Side-chain swaps in a nanobody against serralysin

The target was serralysin from Pseudomonas: MFSVWDGGGNDTLDFSGFTQNQKINLTATSFSDVGGLVGNVSIAKGVTIENAFGGSGNDLIIGNQVANTIKGGAGNDLIYGGGGADQLWGGAGSDTFVYGASSDSKPGAADKIFDFTSGSDKIDLSGITKGAGVTFVNAFTGHAGDAVLTYASGTNLGTLAVDFSGHGVADFLVTTVGQAAASDIVA

The starting nanobody, numbered sequentially like the target, was: DVQLVESGGGLVQPGGSLRLSCAASGRTDSLWVMGWFRQAPGKEREFIGAILLIVSFPYYAVSEKGRFTISRDNSKNTLYLQMNSLRPEDTAVYYCAALNDFLGVREAEYYDYWGQGTLVTVSS

All structures and binding outcomes here were computed, reflecting the predicted quality of the interface and no experiment.

1. The binder with Y59I/R106H was expected to bind about as avidly as the starting design, which remained the incumbent, our best so far. In CDR2, Y59 had rested against target L78, whereas isoleucine only grazed target V98, D124 and S126. In CDR3, R106 had formed a salt bridge with target D124 and a hydrogen bond with S126, and histidine kept just a faint contact with D124. Binder T69 also lost its hydrogen bond to target K130. The contacts did not explain why these losses cost so little.

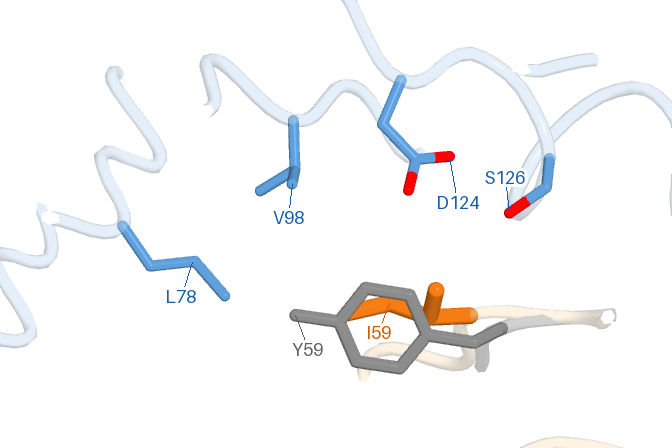
Y59I is shown with the old side chain in gray, the new one in orange, and target L78, V98, D124 and S126 in blue. Here and below, any dashes link polar atoms that lie close in one sampled model; the discussion ignores those that don't recur across predictions.

2. Computationally, the binder carrying P58L/F102I compared unfavorably with the incumbent. Binder P58 had only brushed target G127, but the ring of F102, in CDR3, had lain across target N58, D59, L60 and L78. The variant could not be placed reliably on the target. Losing that broad ring was a plausible cause, although removing proline might also have loosened CDR2.

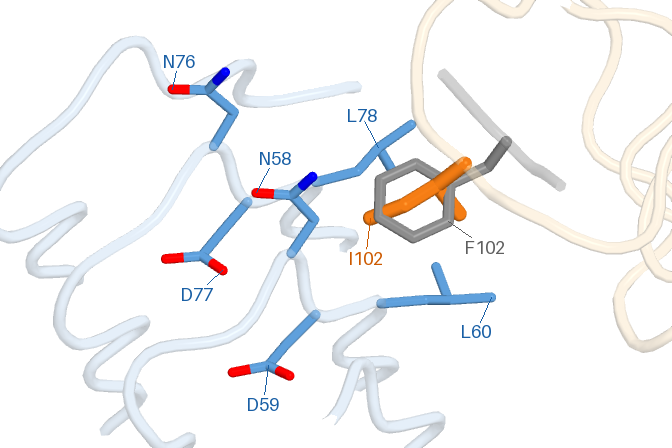
F102I is shown with target N58, D59, L60 and L78.

3. The V55I/R106N variant was predicted to bind better, and it became the incumbent. Binder V55 had touched target I62, and isoleucine, one carbon larger, reached Y80 as well. N106 gave up the arginine's bonds to target D124 and S126 and found no lasting partner. The pose shifted, bringing binder L52 onto target L78 and moving binder F57 from target Y80, Y99 and G100 to D124 and S126. Extra hydrophobic packing may have outweighed the lost polar bonds, but neither swap was tested alone.

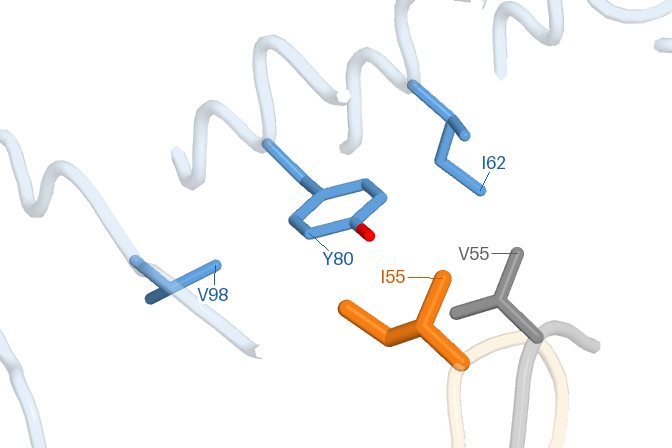
V55I is shown beside target I62, Y80 and V98.

4. The binder with D101G/F102M was expected to bind far less avidly than the incumbent. Binder D101 had merely skimmed target N21, while F102 had covered target N58, D59, L60, D77 and L78. No dependable pose emerged. A flexible methionine may have been a poor substitute for a flat ring, and the glycine beside it could have made CDR3 floppier.

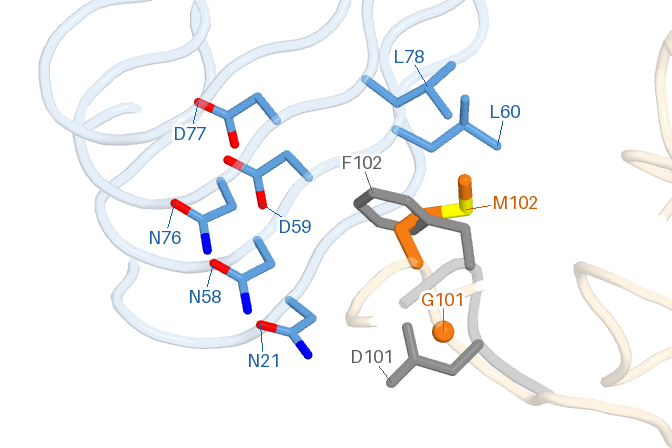
D101G/F102M is shown with target N21, N58, D59, L60, D77 and L78.

5. In the computation, the binder carrying W32Y/L103G compared very unfavorably with the incumbent. W32, in CDR1, had leaned on target K23 and L60, and binder L103 on target N58. Both swaps shrank a contacting side chain, which might have left too little surface to bury, but the variant's placement was too uncertain to tell.

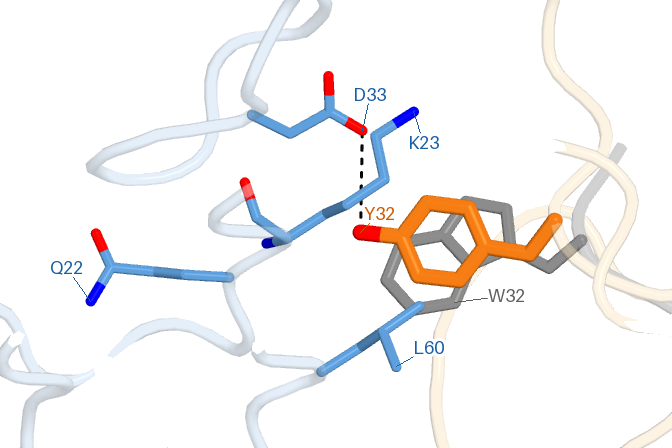
W32Y is shown near target Q22, K23, D33 and L60.

6. The W32D/L53A variant was predicted to bind worse than the incumbent. It removed the indole that had met target K23 and L60, and it trimmed binder L53, which had no persistent contact with the target. Without a trustworthy pose, there was no telling whether the aspartate reached the lysine. The cost could have come from the lost ring or from a role of L53 in shaping CDR2.

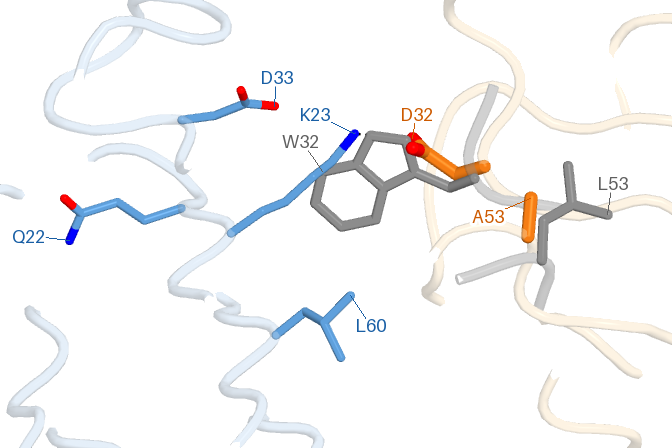
W32D/L53A is shown with target Q22, K23, D33 and L60.

7. The binder with V33I/L103N was expected to bind about as avidly as the incumbent, and it was not kept. Binder position 33 held no stable target contact with either residue. Where L103 had packed against target N58, asparagine only grazed target N21 and N58. The pose shifted, returning binder F57 to target Y80, Y99 and G100 and taking binder L52 off target L78. A leucine at 103 thus appeared dispensable here.

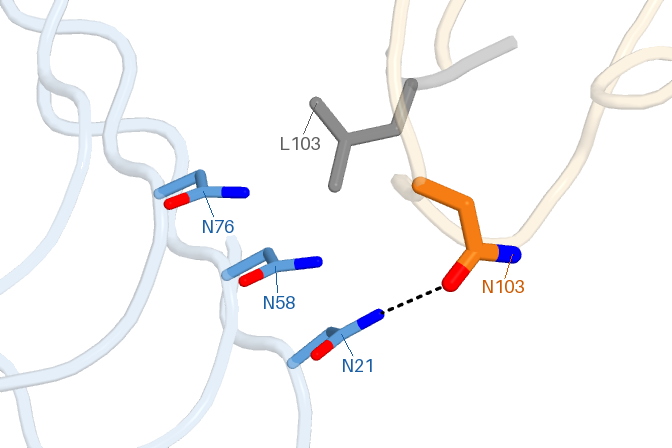
L103N is shown beside target N21, N58 and N76.

8. Computationally, the binder carrying L52Y/I54V bound much less favorably than the incumbent. Binder L52 had sat against target L60 and L78, and binder I54 against target K23 and I62. The variant found no convincing pose. Tyrosine may have been too bulky beside the target's leucines, valine may have been too short to pack well, or both.

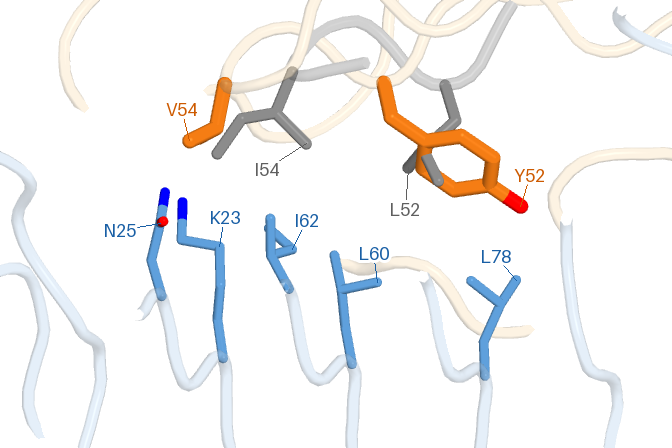
L52Y/I54V is shown with target K23, N25, L60, I62 and L78.

9. The F57L/Y110S variant was predicted to bind about as well as the incumbent, which stayed. Binder F57 had contacted target V98, D124, S126 and G127, while leucine settled on target Y80 and V98. Binder position 110 had no regular partner before or after. Elsewhere, gains such as binder Y59 meeting target V98 may have offset losses such as binder P58 leaving target G127. Position 57 did not seem to need an aromatic ring.

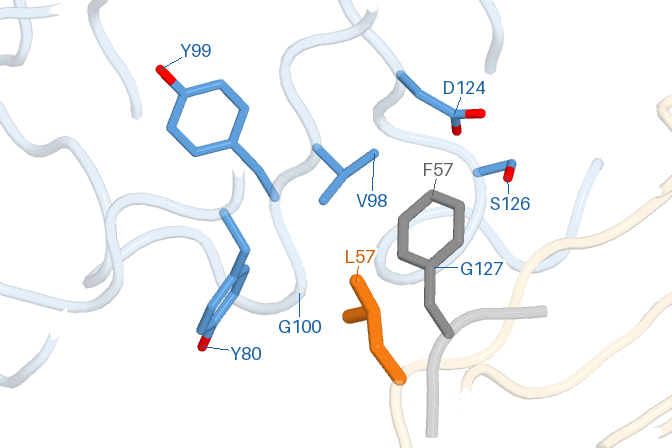
F57L is shown among target Y80, V98, D124, S126 and G127.

10. The binder with W32D/N106Y was expected to bind far more avidly, and it took over as incumbent. D32 traded the tryptophan's packing against target K23 and L60 for a salt bridge with K23. Y106 hydrogen-bonded to target D124 and S126, which the shorter asparagine had not engaged. The pose shifted too, with binder F57 moving back onto target Y80, Y99 and G100. The same W32D had lost ground alongside L53A, so the partner swap mattered, and the salt bridge could not be given the credit by itself.

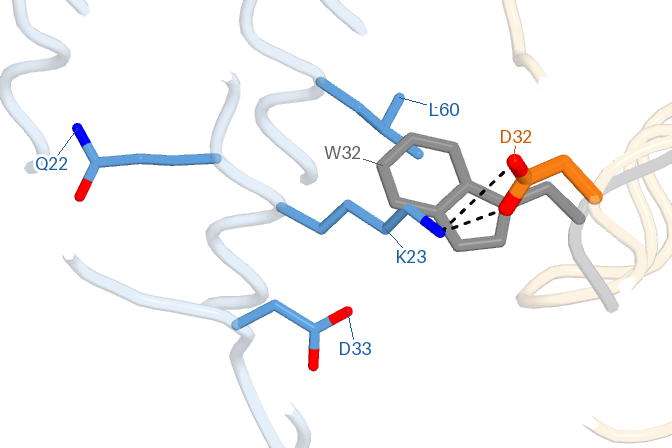
W32D is shown beside target Q22, K23, D33 and L60.

11. As modelled, the binder carrying I54L/F102I compared very unfavorably with the new incumbent. L54 kept target I62 and added L60. I102 held on to target D59, L60 and L78, but lost the ring's reach to K23 and N58, and binder Y106 lost its hydrogen bond to target S126. New packing around target S126 and G127 did not compensate. Reduced coverage at 102 was again a likely contributor, though the changed branching at 54 could have mattered too.

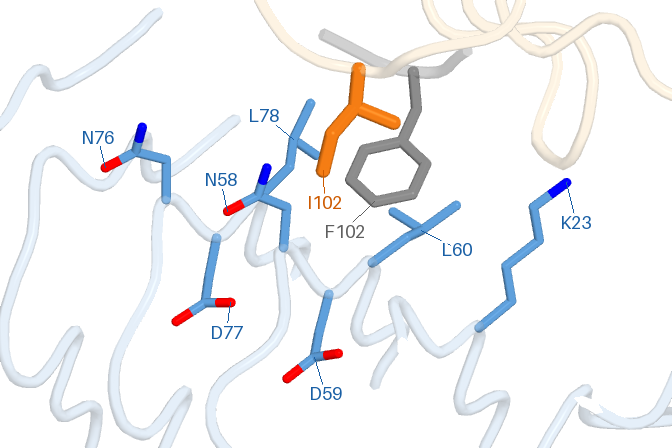
F102I is shown with target K23, N58, D59, L60 and L78.

12. The Y59K/F102K variant was predicted to bind far worse than the incumbent. Binder Y59 had lain against target D124, and F102 against a target patch that included D59. Lysines might seem natural partners for those acids, yet no reliable pose resulted. Probably the aromatic packing was worth more, and a charge beside target L60 and L78 would have been costly to bury.

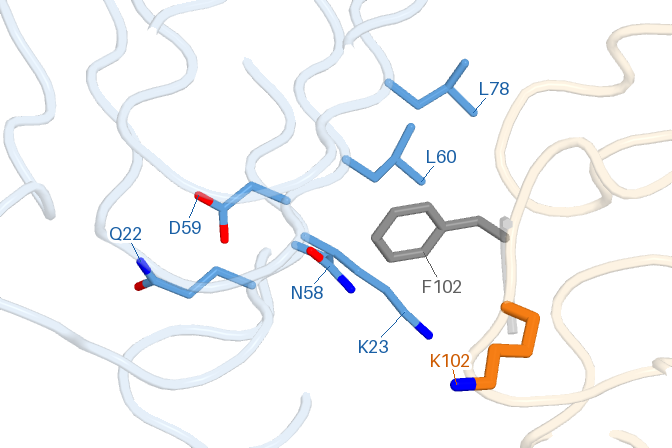
F102K is shown with the variant laid onto the earlier design's pose, near target K23, N58, D59, L60 and L78.

13. The binder with S56D/F57L was expected to bind more avidly, and it became the incumbent. Neither serine nor aspartate at 56 made a sustained target contact. L57 kept target Y80 and V98 and released Y99 and G100, while binder P58 and Y60 gained packing against target G127, and binder Y59 against target V98. The smaller side chain may have let this stretch settle closer. However, F57L had been neutral with Y110S in an earlier background, so S56D or the changed background could have contributed.

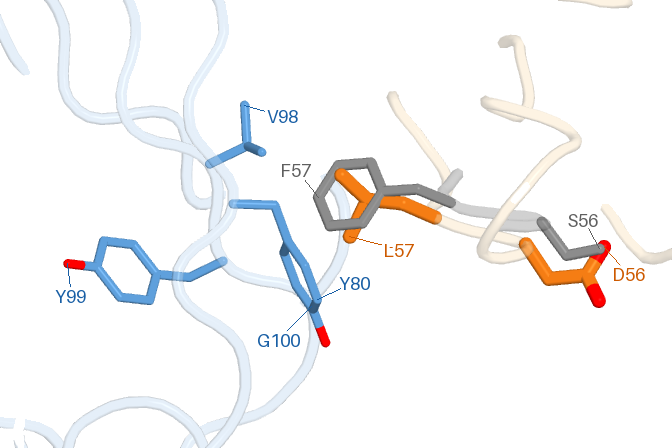
S56D/F57L is shown beside target Y80, V98, Y99 and G100.

14. Computationally, the binder carrying I54M/Y59H bound less favorably than the incumbent. Binder I54 had touched target I62, and methionine extended to K23 and N25 as well. Histidine, though, reduced the tyrosine's packing against target V98 and D124 to glancing contacts, and binder T69 lost its hydrogen bond to target K130. Those losses may have outweighed the longer reach at 54.

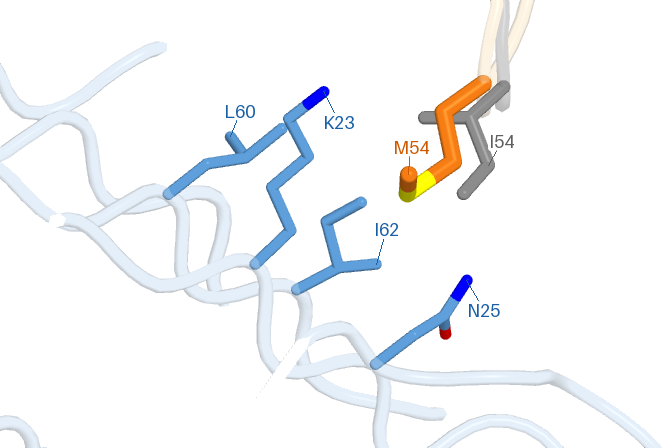
I54M is shown with target K23, N25, L60 and I62.

15. The I55D/Y106H variant was predicted to bind far worse than the incumbent. Binder I55 had nestled against target I62 and Y80, and Y106 had hydrogen-bonded to target D124 and S126. The variant had no credible placement. Aspartate presumably suited the hydrophobic patch poorly, and histidine may have fallen short of where the tyrosine hydroxyl had reached.

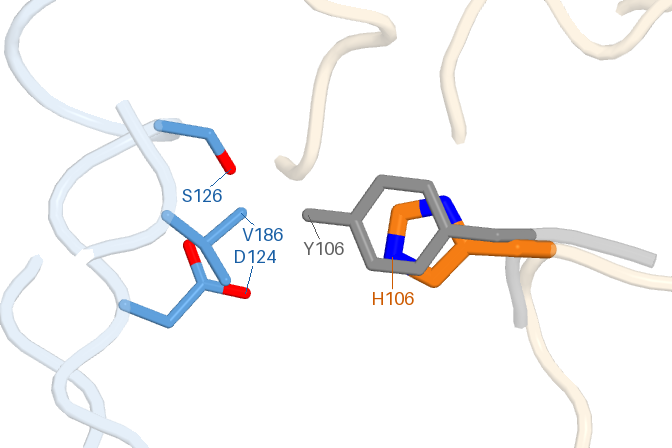
Y106H is shown near target D124, S126 and V186.

16. The binder with L52W/L103R was expected to bind far less avidly than the incumbent. Binder L52 had rested on target L60, but tryptophan lay on L78 and V98 instead. R103 kept the leucine's contact with target N58 and lost N76. Binder Y59 came away from target V98 and D124, and binder P58 from target G127, suggesting that the large indole had crowded its CDR2 neighbors.

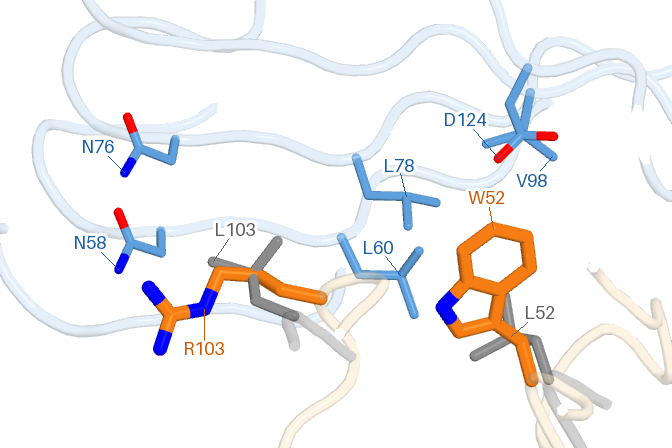
L52W/L103R is shown with target N58, L60, N76, L78, V98 and D124.

The best design overall was variant 13, which differed from the start by W32D/V55I/S56D/F57L/R106Y. It was predicted to bind far better than the start, with a confidently modelled interface.

Its sequence was: DVQLVESGGGLVQPGGSLRLSCAASGRTDSLDVMGWFRQAPGKEREFIGAILLIIDLPYYAVSEKGRFTISRDNSKNTLYLQMNSLRPEDTAVYYCAALNDFLGVYEAEYYDYWGQGTLVTVSS

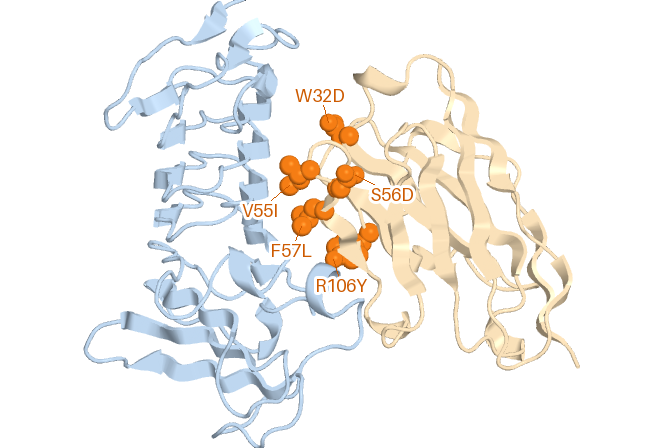
The final complex is shown with the target in pale blue, the binder in pale orange, and the side chains that differ from the start as orange spheres.

So what did this target want? The predictions favored a hydrophobic center of medium-sized aliphatic side chains, with binder L52, I54, I55 and L57 covering target L60, I62, Y80 and V98. Beside these they favored phenylalanine at binder position 102, spread over target K23, N58, D59, L60 and L78. Every variant that replaced it fared worse.

Around that center, the favored design paired binder D32 with target K23 and gave position 106 a tyrosine long enough to hydrogen-bond to target D124 and S126. It also kept binder Y59 against target V98 and D124, along with hydrogen bonds from framework Y60 to target S126 and from framework G66 and T69 to target K130. It carried an aspartate at 56 too, for which the contacts offered no explanation.

The predictions argued against large aromatics at binder position 52, replacing I54, placing charges at 55 or 102, and putting glycine on either side of F102. Because the swaps always came in pairs, each of these single-position preferences remained an inference.